The target is a bacterial histidine triad nucleotide-binding protein. The site is a stretch of helix and neighboring loops, where nonpolar side chains lie among charged and polar ones.

Target sequence: MSEITVFHKILAGEIPADKVYEDERCIVIRDIQPQAPVHLLCIPKEFIRDVSSISQETDPALLGHLLFVASQVARNEGIESSGYRLIFNCGEDSGQEVPYLHLHIIGGKKLPSLG

Starting minibinder, 94 residues: RRLLTAAEFIREAREELAAIAGGEDPRAYLERIRRRGSRPEKRRVFRILTALLEPRVDPDVFAYVMNYYFNGARDDPEIRRGLEAARARARRAR

Folding the sequences together gives this model.
């Protein structure tokens, strides 16, 4: 049984967030400690703990929708041409701190090499 | 004792914030300070919210809410150190 996270509280309206997009399935908010000039988080309204908890019961259309929304907000933020990185962190080695699936959208500067 | 949500806290801190907000709704006041507050105003509100929130909300909530309102004011050393301490405390509580 998962504990209630800050993303649960944001979706419930209990704590504030800088929302740049919202639809029936997800929100996109600005990261409060950005690692790049554009650093957004795309968060599904349906709870998924992390990538490793994705199962046959998970709607794959939701996951595709997160990627679609990420591409649209990247365009709206002006980083489509210059480029951006999309990241799901999973597990301790990735540095995942909030156990609620969220897609990082990072750009607006030259990003460091992977790994 | 039960920890407050941030919504409950803003509701309960209304009196202290109202004294400096001049009757403005506390959430609207905090958003205005976040977006347009001067450095002395931000520092004053930072101290008030720290005193009120830190003993009453979960460390993860405290760190998140304080960073939401004050990350844009890290050029103030007191605010920067307080935000860093809040994040460290939240990590230790995990």
């Amino acid at each position: 049984m998962s504990e209630i996270t800050v993303f649960h509280k944001i979706l419930a309206g209990e704590i504030p967030a800088d929302k740049v997009y919202e639809d029936e399935r997800c929100i996109v908010i600005r990261d409060i400690q950005p690692q790049a000039p554009v650093h957004l988080l795309c968060i599904p309204k349906e709870f998924i703990r992390d990538v490793s908890s994705i199962s046959q019961e998970t709607d794959p259309a939701l996951l595709g929708h997160l990627l679609f929304v990420a591409s649209q907000v990247a365009r709206n933020e002006g980083i489509e041409s210059s480029g951006y990185r999309l990241i799901f962190n999973c597990g301790e080695d990735s540095g995942q701190e909030v156990p609620y699936l969220h897609l990082h959208i990072i750009g607006g500067k030259k990003l460091p090499s992977l790994g | 004792r039960r920890l407050l949500t941030a919504a409950e806290f803003i509701r309960e801190a209304r009196e202290e914030l109202a004294a400096i907000a001049g009757g403005e709704d506390p959430r609207a006041y905090l958003e205005r300070i976040r977006r347009r507050g001067s450095r002395p105003e931000k520092r004053r509100v930072f101290r008030i919210l720290t005193a009120l929130l830190e003993p009453r909300v979960d460390p993860d909530v405290f760190a998140y809410v304080m960073n939401y309102y004050f990350n844009g004011a890290r050029d103030d050393p007191e605010i920067r150190r307080g935000l860093e301490a809040a994040r460290a405390r939240a990590r230790r509580a995990r």

The binder's fourth helix lies across target Ile10, Ile15, Pro16 and Ile32, while arginines from other helices reach target Asp18, Gln33 and Glu97. All structures and binding changes here are computed, not measured. Each candidate is made from the template, the best design so far.

## Candidate 1

What does Glu31Asp/Val65Ala do to the starting binder?

Result: Predicted affinity falls sharply. Val65, on the binder's fourth helix, rests against target Ile15, whereas Glu31 only grazes target Pro16. The variant cannot be placed reliably. Lost nonpolar contact at position 65 is a plausible cause, though neither replacement is tested alone.

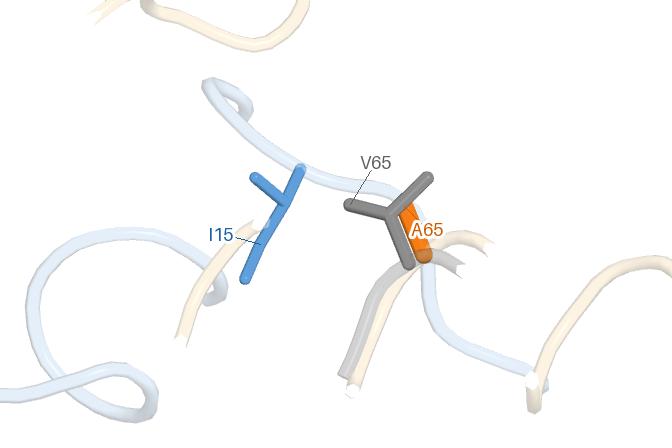
Val65Ala beside target Ile15, with the old side chain gray, the new one orange and the target blue. In every panel, a dashed line is a polar contact in that particular model; a bond that most other predictions lack is treated as absent in the text.

## Candidate 2

How does Tyr68Trp/Arg74Ser/Arg87Asn fare?

Result: It scores below the template. Binder Tyr68 spans target Pro16, Ala17, Asp18 and Ile32, while Arg87 hydrogen-bonds to target Gln33 and Arg74 brushes it. The new contacts are uncertain. Tryptophan may be too bulky here, or the arginine losses may contribute.

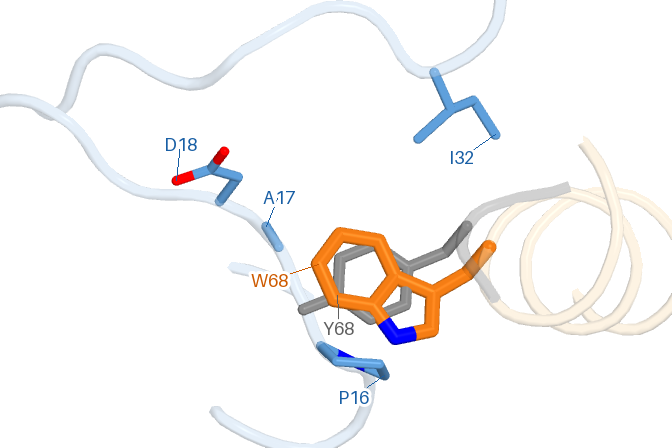
Tyr68Trp with target Pro16, Ala17, Asp18 and Ile32.

## Candidate 3

What follows from Arg87Lys/Arg91Ile in the fifth helix?

Result: The pair is predicted to be harmless, and the template stays. Lys87 loses the hydrogen bond to target Gln33, and Ile91 gives up the salt bridge to target Glu97. Binder Tyr64 gains contact with target Val6. Both polar links appear dispensable, perhaps because water readily substitutes for such partners.

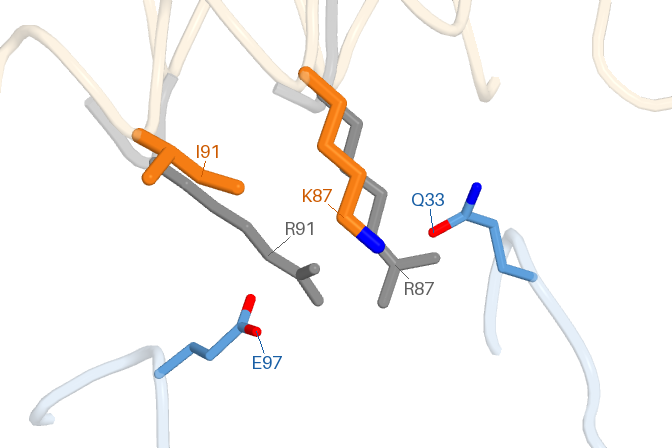
Arg87Lys/Arg91Ile with target Gln33 and Glu97.

## Candidate 4

Does Val61Glu/Asn67Leu in the fourth helix change the prediction?

Result: It scores about level with the template and is not kept. Glu61 turns a simple contact with target Lys9 into a salt bridge and also meets target Ile15. Leu67 lies against target Ile32 and Gln33 but cannot make asparagine's hydrogen bond to the latter. Binder Tyr64 reaches target Val6 while losing its bond to the target's Pro16 backbone. Gains and losses may cancel.

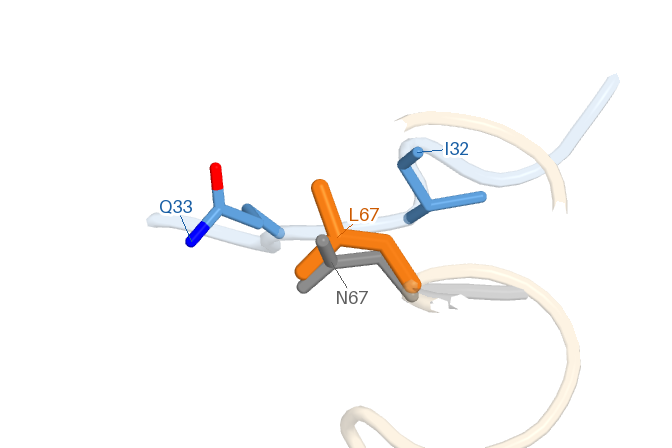
Asn67Leu with target Ile32 and Gln33.

## Candidate 5

What happens with Arg34Phe/Arg74Asn?

Result: The design is far less likely to bind, by the model. Arg34, on the binder's second helix, forms a salt bridge with target Asp18 that phenylalanine cannot supply. Loop residue Arg74 hardly reaches target Gln33, so position 34 is the likelier cause, though no dependable complex emerges to confirm it.

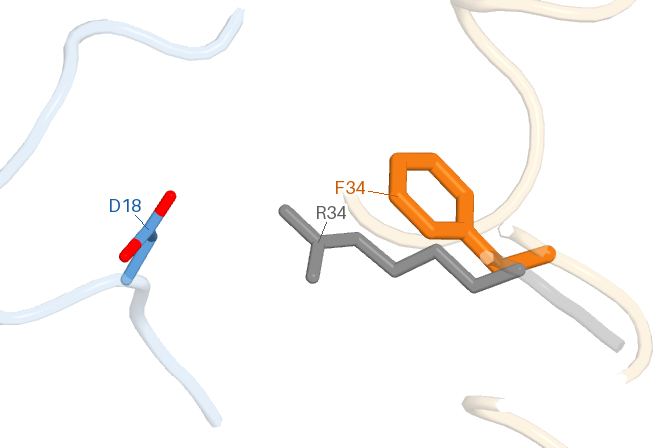
Arg34Phe beside target Asp18.

## Candidate 6

How does Ala7Val/Val65Ala compare?

Result: It scores far below the template. Ala7, on the binder's first helix, sits against target Glu14, their backbones hydrogen-bonded. Branched valine might crowd that approach, but the variant's position is unresolved. Val65Ala recurs in a large loss, again suggesting that covering target Ile15 matters.

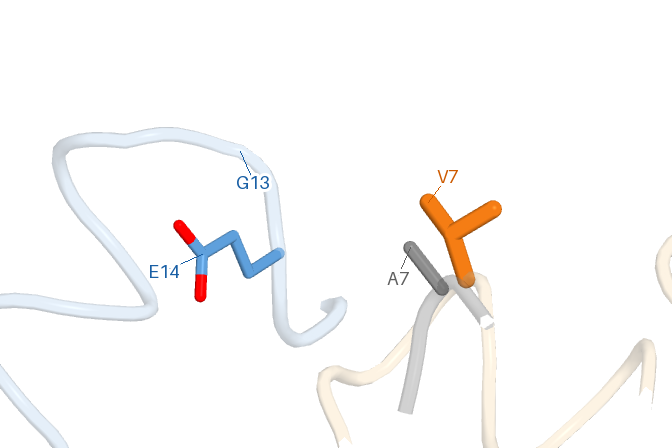
Ala7Val with target Gly13 and Glu14.

## Candidate 7

What is the effect of Asn67Glu/Tyr69Arg?

Result: The pair is predicted to be very harmful. In the template, Asn67 touches target Ile32 and hydrogen-bonds to target Gln33, and Tyr69 leans on target Pro16. The model finds no trustworthy arrangement afterward. Charges may be poorly suited to this largely uncharged patch.

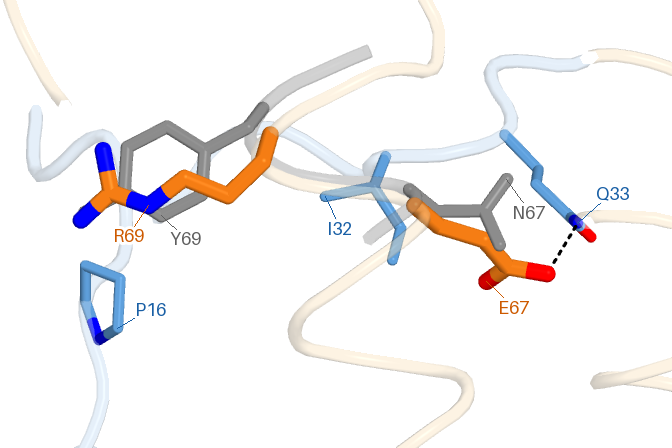
Asn67Glu/Tyr69Arg with target Pro16, Ile32 and Gln33.

## Candidate 8

Where does Ala21Ser/Arg27Glu leave the design?

Result: Predicted affinity holds about steady, and the template stays. Binder loop position 21 makes no lasting target contact either way, and Glu27 drops arginine's faint touch on target Gly13 and Glu14. Binder Ala7 loses its hold on target Glu14, including the backbone bond, while Ala6 picks up contact there and Tyr64 meets target Val6. This edge seems adaptable.

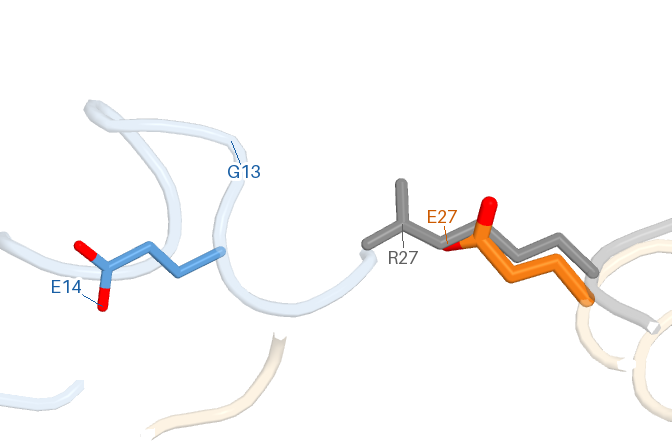
Arg27Glu with target Gly13 and Glu14.

## Candidate 9

What does Arg34Glu/Arg87His bring?

Result: Predicted affinity falls steeply. The arginines engaged target Asp18 and Gln33, respectively, and their successors cannot be located with confidence. Since candidate 3 tolerates losing Arg87's hydrogen bond, repulsion between binder Glu34 and target Asp18 is the more plausible explanation.

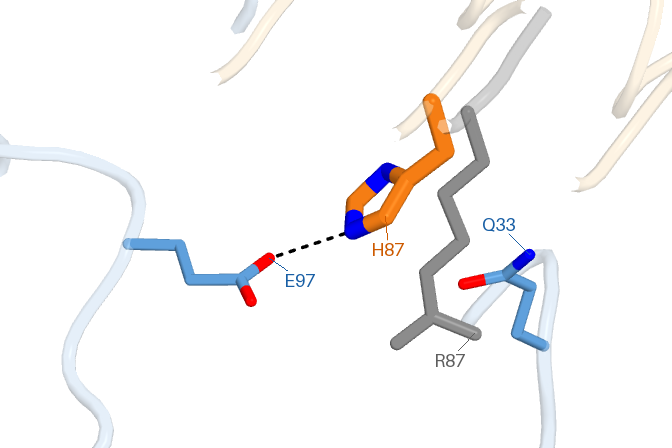
Arg87His with target Gln33 and Glu97.

## Candidate 10

How does the model judge Arg34Lys/Tyr68Asn/Arg91Lys?

Result: It scores far below the template. The lysines keep the positive charges that paired with target Asp18 and Glu97, though with different geometry. Small, polar asparagine probably cannot replace the Tyr68 ring over target Pro16 and Ile32. Without a settled structure, these effects cannot be separated.

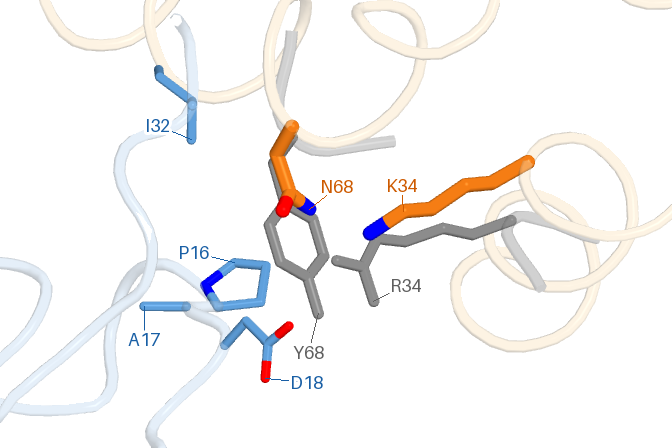
Arg34Lys/Tyr68Asn with target Pro16, Ala17, Asp18 and Ile32.

## Candidate 11

What comes of Arg27Glu/Pro40Ala/Asn67Gln?

Result: The design is less likely to bind, by the model. Pro40, in the binder's third helix, has no stable target contact, and Arg27Glu is tolerated in candidate 8. Gln67 lengthens a side chain that met target Ile32 and Gln33. The binding geometry becomes uncertain, and the old contacts do not explain the decline.

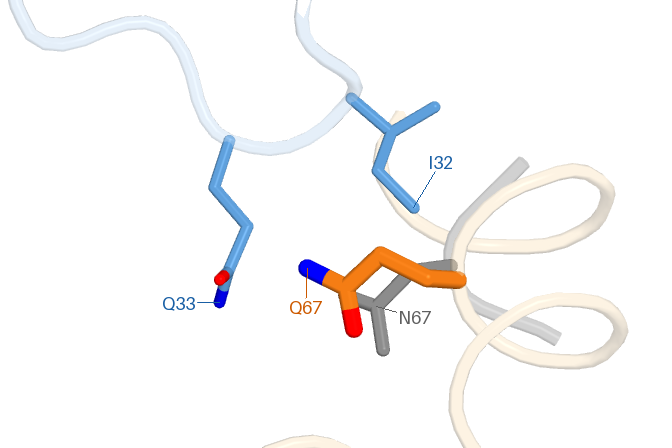
Asn67Gln with target Ile32 and Gln33.

## Candidate 12

How does Leu17Ala/Asn71Gly perform?

Result: Predicted affinity rises sharply, and this becomes the template. Position 17, in the binder's first helix, has no persistent target contact before or after. Gly71 gives up a loop hydrogen bond to the backbone of target Ile32, but binder Arg74 now bonds to that backbone and lies against target Gln33.

Meanwhile, binder Ala7 loses its grip on target Glu14, Asn67 loses its bond to target Gln33, and Asp60 approaches the like-charged target Glu3. These contacts do not account for so large a gain. Glycine may let the loop relax, or alanine may adjust how the helices fit together.

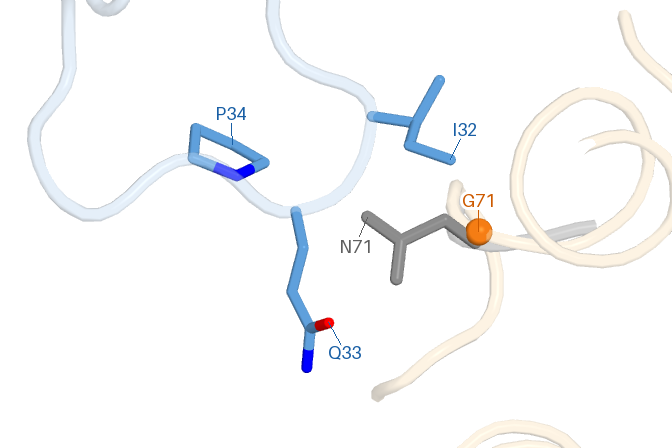
Asn71Gly with target Ile32, Gln33 and Pro34.

## Candidate 13

What does Glu16Arg/Leu52Gly/Asn67Gln do to this template?

Result: The trio is predicted to be helpful and is carried forward. Binder positions 16, in the first helix, and 52, in a loop, stay out of regular contact. Where Asn67 only touched target Ile32, the longer Gln67 also hydrogen-bonds to its backbone and meets target Gln33. Binder Arg74 relinquishes those same contacts, and Arg87 loses its bond to target Gln33.

Glutamine's reach may help, but the same replacement accompanies a decline in candidate 11. Any benefit may therefore depend on its surroundings, such as Gly71.

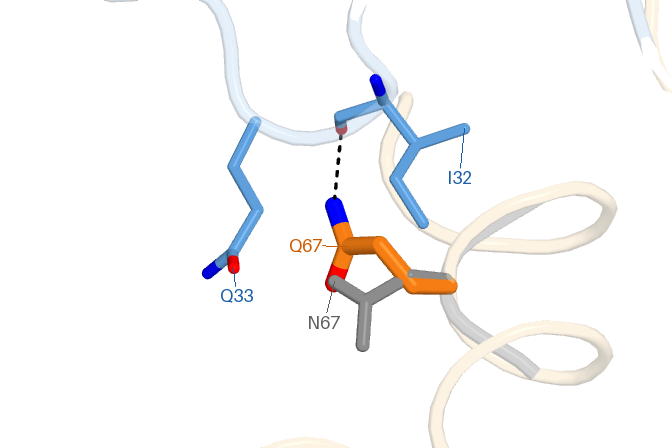
Asn67Gln beside target Ile32 and Gln33.

## Candidate 14

What happens with Ala7Lys/Arg34Ser/Tyr64Ile?

Result: It scores far below the template. Binder Ala7 and Arg34 now only skim target Glu14 and Asp18. Tyr64, however, nestles among target Ile10, Ile15 and Ile32 and hydrogen-bonds to the target's Pro16 backbone. Isoleucine has neither its reach nor its hydroxyl, which may be why no convincing complex is found.

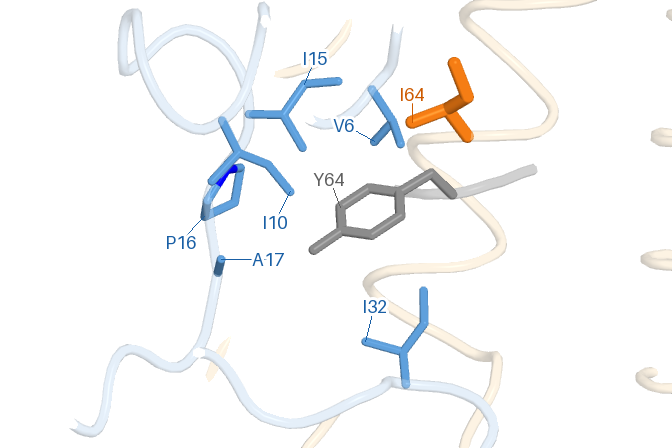
Tyr64Ile with target Ile10, Ile15, Pro16 and Ile32.

## Candidate 15

How does Ala6Asp/Arg87Phe turn out?

Result: The pair is predicted to be strongly harmful. Asp6, on the binder's first helix, keeps alanine's contact with target Lys9 and adds a salt bridge, but also sits near the negative target Glu14. Phe87 makes fuller contact with target Gln33 than arginine did. Repulsion, or the cost of stripping water from aspartate, may outweigh these additions, though phenylalanine could share the blame.

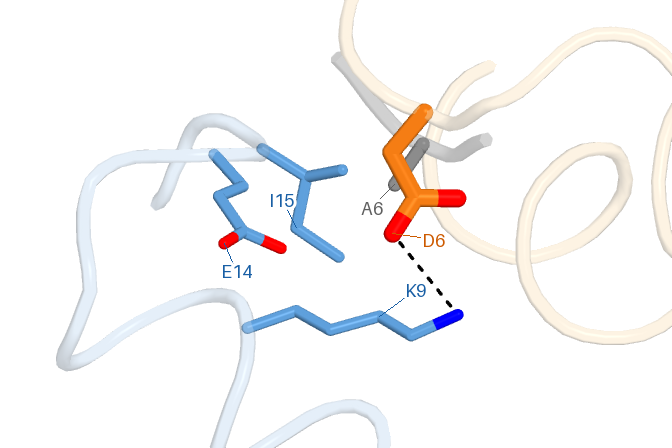
Ala6Asp with target Lys9, Glu14 and Ile15.

## Candidate 16

What is the prediction for Glu31Met/Val65Glu?

Result: The design is much less likely to bind, by the model. Binder Glu31 has only a glancing contact with target Pro16, while Val65 covers target Ile15. The variant's placement is unreliable, but pressing a carboxylate against isoleucine would probably be costly.

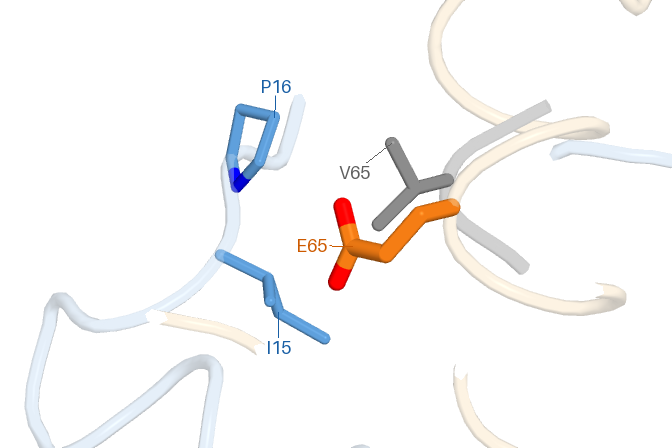
Val65Glu, laid onto the earlier design's pose, with target Ile15 and Pro16.

## Candidate 17

Where does Ile10Leu/Arg34Val/Tyr69Leu land?

Result: Predicted affinity falls a long way. The binder's Ile10 touches target Ile15, its Tyr69 rests on target Pro16, and its Arg34 scarcely reaches target Asp18. No clear binding mode remains. All the new side chains are nonpolar, so shape may matter as well as greasiness, particularly the fit of an aromatic ring against proline.

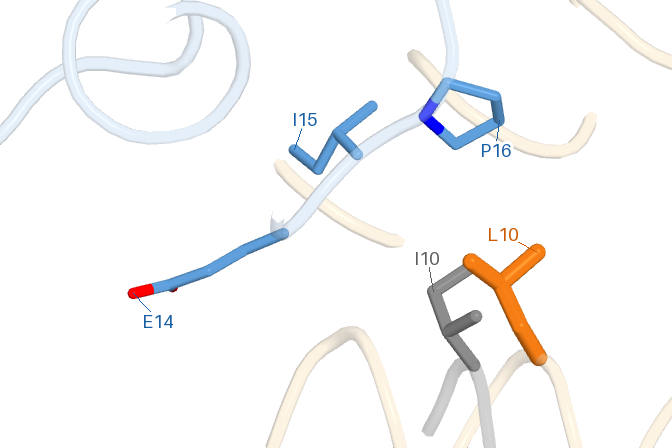
Binder Ile10Leu with target Glu14, Ile15 and Pro16.

## What this target wants

Candidate 13 is the best design and scores far above the start. It carries Glu16Arg/Leu17Ala/Leu52Gly/Asn67Gln/Asn71Gly.

Final sequence: RRLLTAAEFIREARERAAAIAGGEDPRAYLERIRRRGSRPEKRRVFRILTAGLEPRVDPDVFAYVMQYYFGGARDDPEIRRGLEAARARARRAR

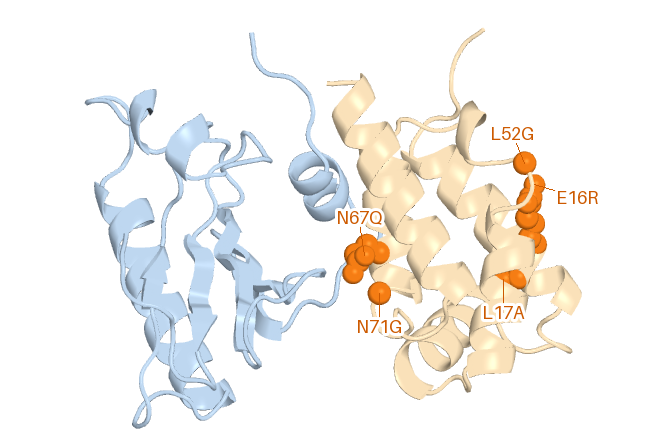
The final complex, with the target pale blue, the binder pale orange and side chains that differ from the start as orange spheres.

The predictions favor a nonpolar, aromatic face on the binder's fourth helix: Tyr64 among the target's isoleucines, Val65 on target Ile15, and Tyr68 and Tyr69 around target Pro16. Binder Ile10 adds cover on target Ile15, while Ala6 and Val61 meet target Lys9. Because replacements always come in groups, each position's preference is an inference.

Near target Ile32, the favored combination is neutral Gln67 reaching the backbone and glycine at binder position 71, accompanied by Arg16, Ala17 and Gly52 outside the interface. Binder Arg91's salt bridge looks optional. Arg34 is safer kept, since every candidate replacing it scores far lower, even once its contact has faded.

The predictions argue against shrinking or charging binder Val65, exchanging the interface tyrosines, and placing acidic side chains beside target Glu14 or Asp18.